# Mutating a nanobody against 6-carboxy-5,6,7,8-tetrahydropterin synthase

Target, 6-carboxy-5,6,7,8-tetrahydropterin synthase from an Acidobacteriota bacterium: MRFTICSSFLATHRIRIDVDGTLEPMHAHNWRIGAFLTVPENNMGAVSEAEAFLSEWVSRYDGNCLNDVAPFDAINPTAEEVARALADEITDSVPKATVECIEVGEAAGFSAIYWPEAK

Starting nanobody, numbered sequentially along the chain: EVKLVESGGGLVQPGGSLRLSCAASGSLSSLLLVGWYRQTPGKQRDLVADIALGGKTNYGDSVKGRFTISRDNTKNTVYLQMNSLKPEDTAVYYCYGINADDTHYWGQGTQVTVSS

Structure prediction before any mutation:
């Protein structure tokens, strides 16, 4: 069974430019999250687990600066890295759900989509 | 629109304390991040401290353990308590904020001078 869970949060971030080590200016975004998941057929418990996990995950960042909250205190908080981090944490924390992709939007008309590789 | 106005700067002896205040003319709770930067002549503005709407605080390495930032959204005021002041803390201190629409606000600055 395929399903989508969505959430959003307000957060600031600064991006490190790898070439010269310069930090971009601090920016605020309304971060839009879409998680596209597959669970075993008729497993509404797994759907509820995934929804609860996303809600808790979002609460870590809402109203904060991403650069000050793990893992983005060590990882450059780009939309792609945010999507990758969520995909990894859902995989670890909701083992009955399979991540198809994670979509992260930080600006109107732009989204990063992260597709986990098959093992 | 938000305007930020600093107060509480002045001359203080080494080892002394000052408390800076930053009054917001709009709702402080409309700002995702507020804080303080400082600047000495010929240098860029350096982060002193900031506090997110979500409560997370951040401090510059040179002030950690000596300075404390707080925000009171009901009084629309951000505070910076500065203890154990050193001559190296001498600078113009600027209040700074960012709202949810990525609009950035700077105060006019207040001078802090630590000298005997």

All structures and binding outcomes described here were predicted computationally, not measured.

1. The CDR3 mutation D102N gave much lower predicted affinity than the starting design. The nanobody's D102 had rested against target residues H27 and A28, hydrogen bonding to H27 and to the A28 backbone. Asparagine is similar in size but neutral, so the charge may have mattered, although the mutant could not be placed reliably on the target. The starting design remained the running best.

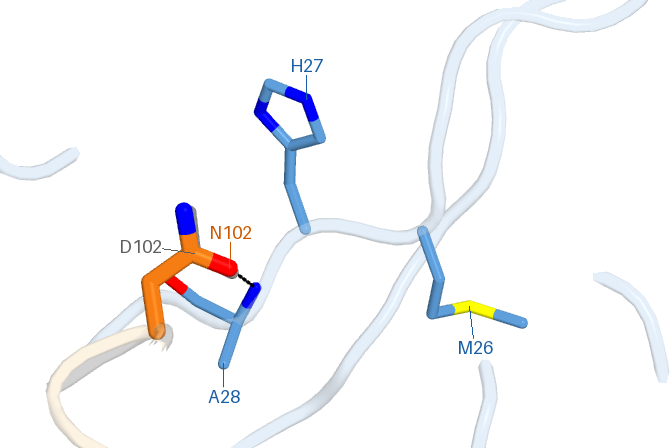
D102N beside target residues M26, H27 and A28, with the old side chain gray, the new one orange and the target's residues blue. In every panel, a dashed line is a polar contact in that particular model; some don't hold up in repeat predictions, and the text doesn't count them.

2. With D102F, predicted binding was also greatly reduced, and the mutant was set aside. No dependable binding arrangement emerged. A phenyl ring cannot reproduce aspartate's side-chain hydrogen bonds, and its bulk probably suited the site at target H27 and A28 poorly.

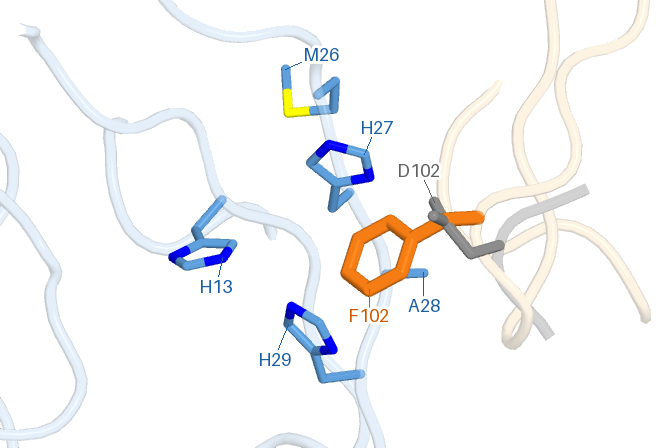
D102F laid onto the earlier design's pose, with target H13, M26, H27, A28 and H29.

3. N58L, in CDR2, sharply lowered predicted affinity and was discarded. N58 had touched target D68 and formed a hydrogen bond with it. The mutant's position was uncertain, but leucine would plausibly have left that carboxylate facing hydrocarbon in place of a polar partner.

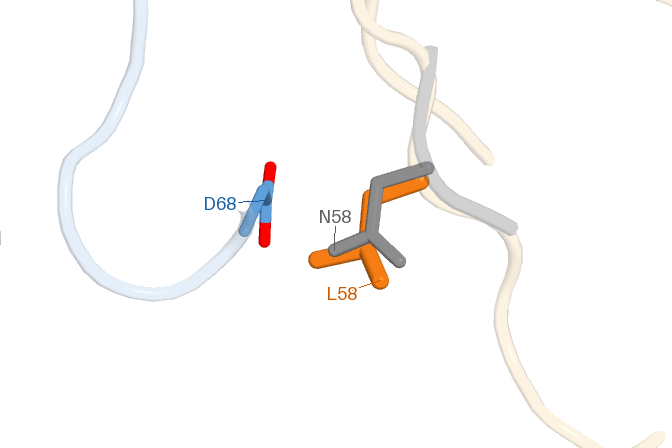
N58L beside target D68.

4. Predicted binding was far weaker for D102E than for the running best, which stayed unchanged. Glutamate kept the negative charge but added a methylene group. Without a trustworthy model of the complex, it could only be inferred that the carboxylate now reached too far for target H27 and A28.

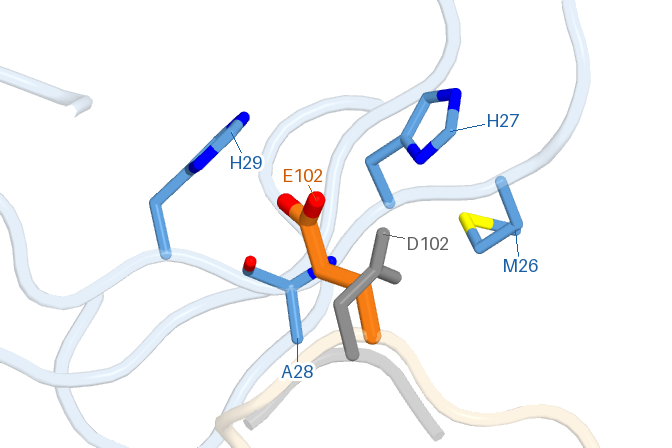
D102E laid onto the earlier design's pose, with target M26, H27, A28 and H29.

5. The CDR2 mutation K56V improved predicted binding and became the running best. Lysine had contacted only N64 of the target, whereas valine lay against N64, D68 and V69. A compact, branched side chain apparently fitted this surface better than a long, flexible one. The gain came even though the nanobody's D102 lost its close packing with target A28.

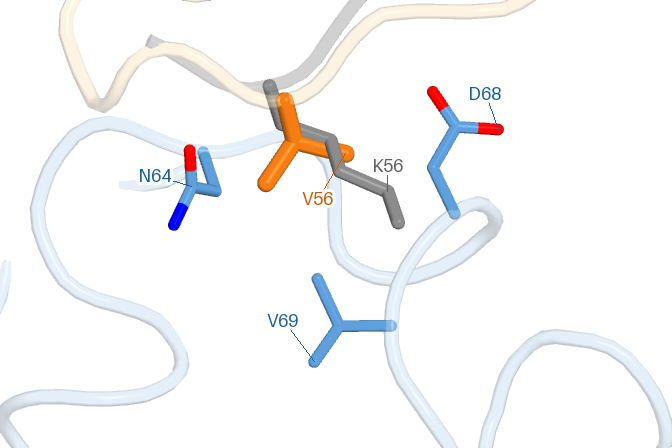
K56V with target N64, D68 and V69.

6. Adding H104F, in CDR3, to the K56V design made predicted affinity much lower, and it was not kept. H104 had been hydrogen bonded to the backbone of target M26. Phenylalanine offers a ring without histidine's polar nitrogens, which may explain why no convincing complex was found.

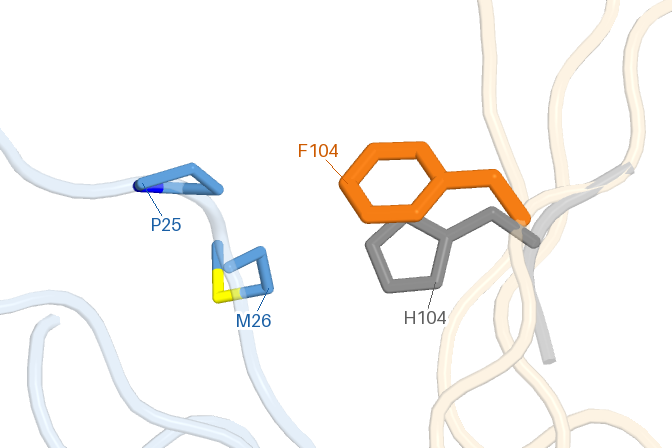
H104F laid onto the earlier design's pose, with target P25 and M26.

7. Predicted affinity was higher with A52S, in CDR2, which joined K56V in the running best. Alanine had simply touched target N64; serine held that contact and added a hydrogen bond to it. The hydroxyl probably helped by giving the target's asparagine a polar partner at little cost in space. The nanobody's D102 also regained its packing against target A28.

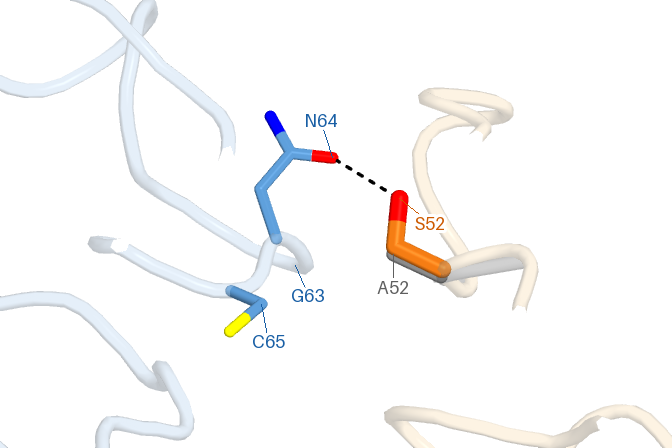
A52S with target G63, N64 and C65.

8. G54Y, also in CDR2, greatly reduced predicted binding and was dropped. The glycine backbone had formed a hydrogen bond with the backbone of target G63. Tyrosine made contact with target D62 and G63, but that bond disappeared, and the neighboring nanobody residue L53 stopped packing against G63. The large ring seemed to disturb the close fit between the two loops.

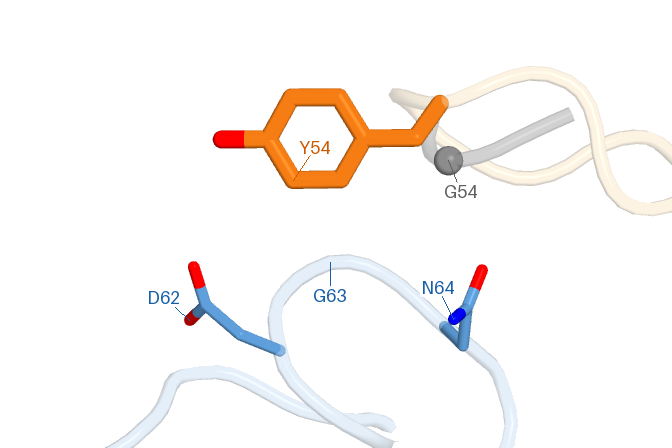
G54Y with target D62, G63 and N64.

9. For the CDR1 mutation L33T, predicted affinity was lower, so leucine stayed. Both side chains touched target M26, but the smaller, more polar threonine presumably covered the methionine less well. The nanobody's D102 again lost its packing with target A28, although K56V had shown that this loss need not be decisive.

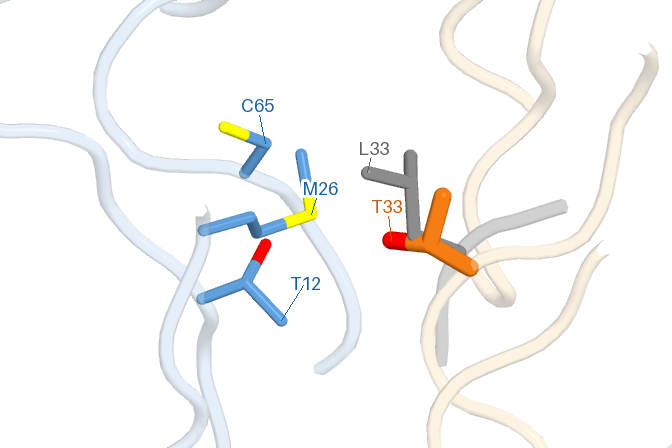
L33T with target T12, M26 and C65.

10. D102N, now tested alongside A52S and K56V, again left predicted binding far below the running best. This time the contacts could be examined. N102 retained the hydrogen bonds to target H27 and the A28 backbone. It no longer packed against A28, while the nanobody's I98 gained contacts with H27 and A28. These modest shifts did not explain so large a decline; the neutral amide may have made weaker bonds than the carboxylate. Aspartate was retained.

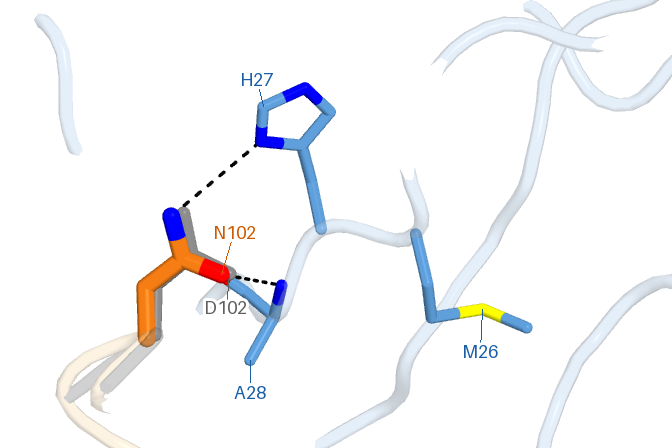
D102N with target M26, H27 and A28.

11. A large fall in predicted affinity followed V56R, and valine was kept. In the running best, V56 sat against target N64 and D68. Arginine might have been expected to pair with the acidic D68, yet the mutant had no well-defined placement. Together with the earlier advantage of valine over lysine, this suggested that long, positive side chains were a poor match here.

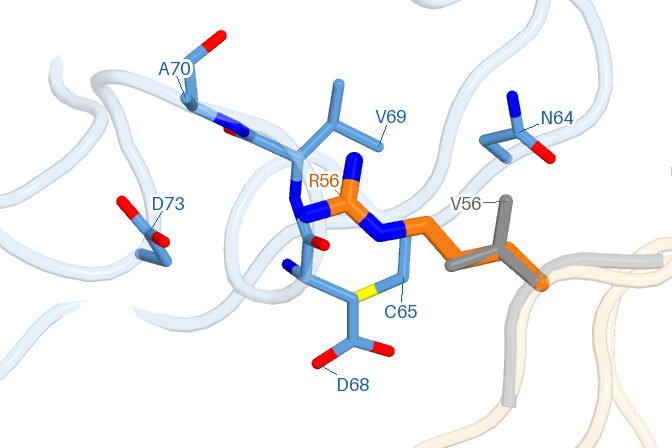
V56R laid onto the earlier design's pose, with target N64, C65, D68, V69, A70 and D73.

12. Retested with A52S and K56V, D102E once more showed greatly reduced predicted binding and was rejected. E102 still hydrogen bonded to target H27 and the A28 backbone, but lost the packing against A28. Elsewhere, the nanobody's L32 lost contact with target A11, and its H104 lost the bond to the M26 backbone. The longer side chain may have preserved its own bonds by displacing other parts of the interface. Across the substitutions at 102, both charge and length appeared to matter.

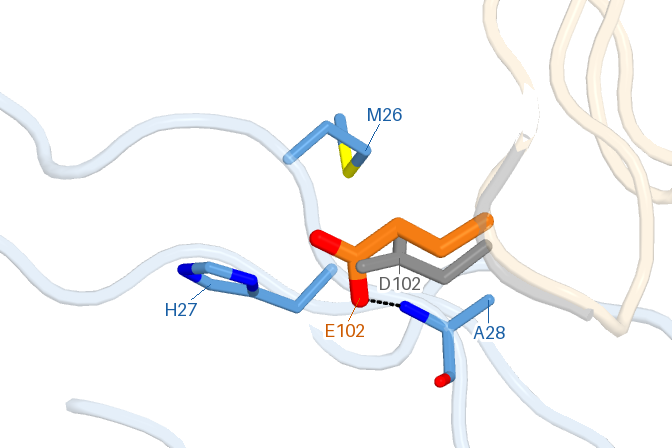
D102E with target M26, H27 and A28.

13. L32E, in CDR1, was predicted to bind much more weakly than the running best and went no further. Leucine had lain across L10, A11 and T12 on a target strand. The mutant could not be positioned with confidence, but a carboxylate on this largely nonpolar patch would likely sacrifice hydrophobic contact and be costly to remove from water.

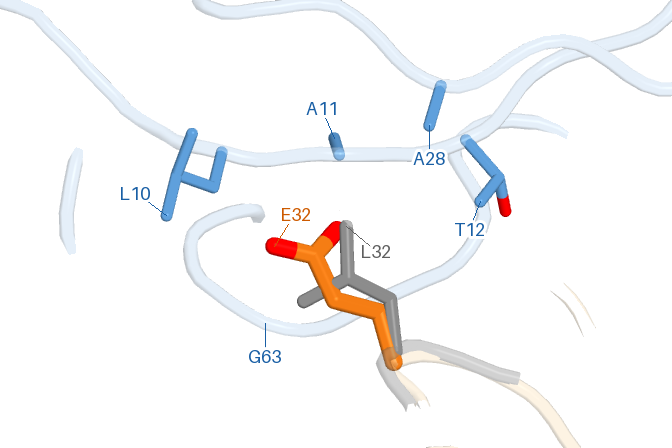
L32E laid onto the earlier design's pose, with target L10, A11, T12, A28 and G63.

14. G54K raised predicted affinity and was carried forward with A52S and K56V as the running best. Lysine preserved glycine's backbone hydrogen bond with target G63, added a hydrogen bond to the D62 backbone, and settled against D62, G63 and N64. Position 54 could therefore accept a side chain. Unlike the rigid tyrosine ring, the slender, flexible lysine could apparently follow the target loop without breaking the backbone pairing.

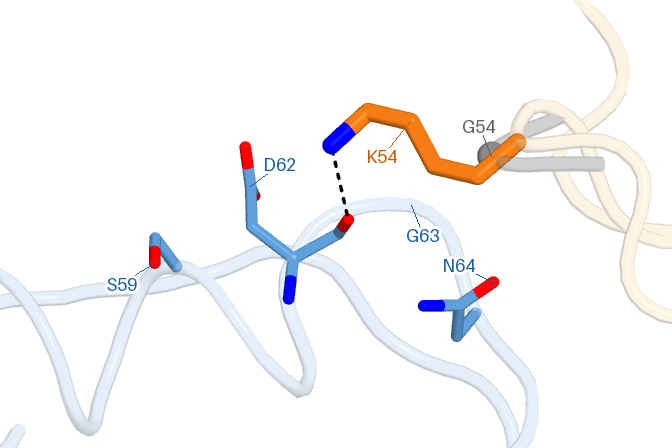
G54K with target S59, D62, G63 and N64.

15. Predicted binding was sharply reduced by L33F, which was not adopted. Leucine had contacted target M26, and the phenylalanine mutant yielded no reliable complex. Since threonine had also done worse, the site seemed to favor a medium-sized aliphatic side chain, with an aromatic ring perhaps too bulky.

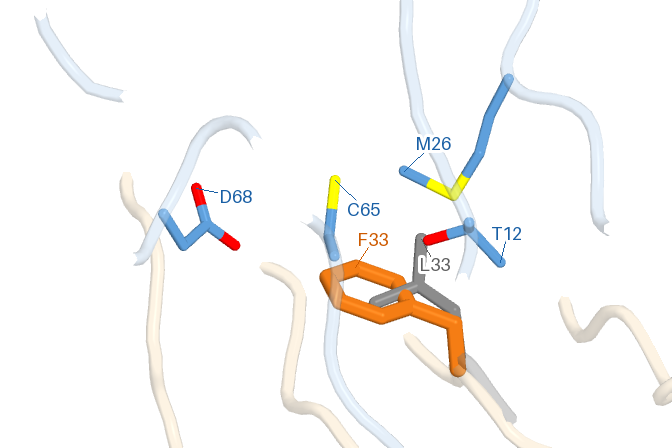
L33F with target T12, M26, C65 and D68.

16. The CDR3 mutation N99P left predicted binding essentially unchanged, and the running best kept asparagine. Both residues only grazed target A28. The position probably contributed little directly, and the loop appeared to tolerate proline's backbone constraint.

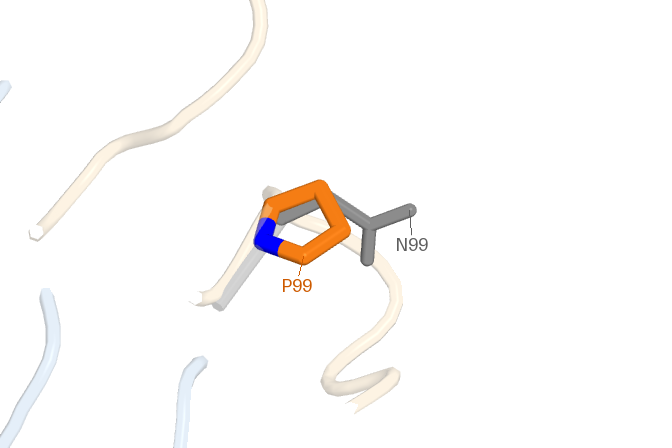
N99P, with no target residue close enough to be drawn.

The best design overall combined A52S, G54K and V in place of K56, all in CDR2. Its predicted affinity was much higher than that of the starting nanobody, although confidence in the modelled interface was moderate.

Final nanobody: EVKLVESGGGLVQPGGSLRLSCAASGSLSSLLLVGWYRQTPGKQRDLVADISLKGVTNYGDSVKGRFTISRDNTKNTVYLQMNSLKPEDTAVYYCYGINADDTHYWGQGTQVTVSS

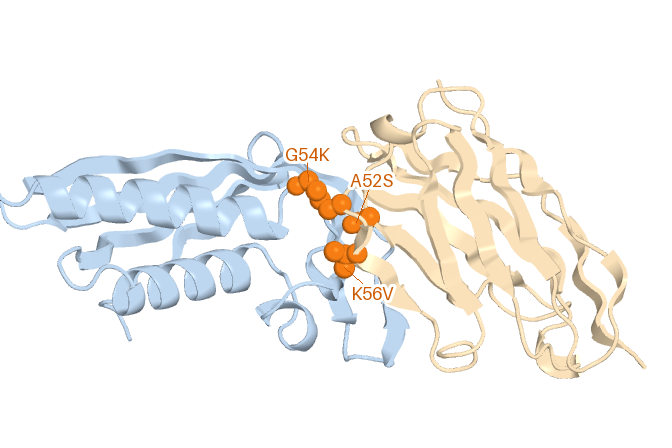
The whole final complex, with the target pale blue, the nanobody pale orange and the side chains that differ from the start as orange spheres.

At the target's D62–N64 loop, the predictions favored backbone pairing between G63 and nanobody residues 53 and 54, supported by a small hydrogen-bonding serine at 52 and a flexible lysine at 54. Near target D68, they preferred polar asparagine to leucine at 58, although its hydrogen bond was absent from the final model. They also preferred compact valine at 56, whose contacts were not evident in that model either.

On the target's strands and around M26, the predictions favored leucines at nanobody positions 32 and 33, covering L10–T12 and M26 respectively, with A100 and I98 adding nonpolar contact. They called for a short carboxylate at 102, facing H27 and A28, and a histidine at 104 able to bond to the M26 backbone. The changes they disfavored were any tested replacement of D102, aromatic substitutions at 33, 54 or 104, a negative charge at 32, a small polar residue at 33, and a long positive side chain at 56.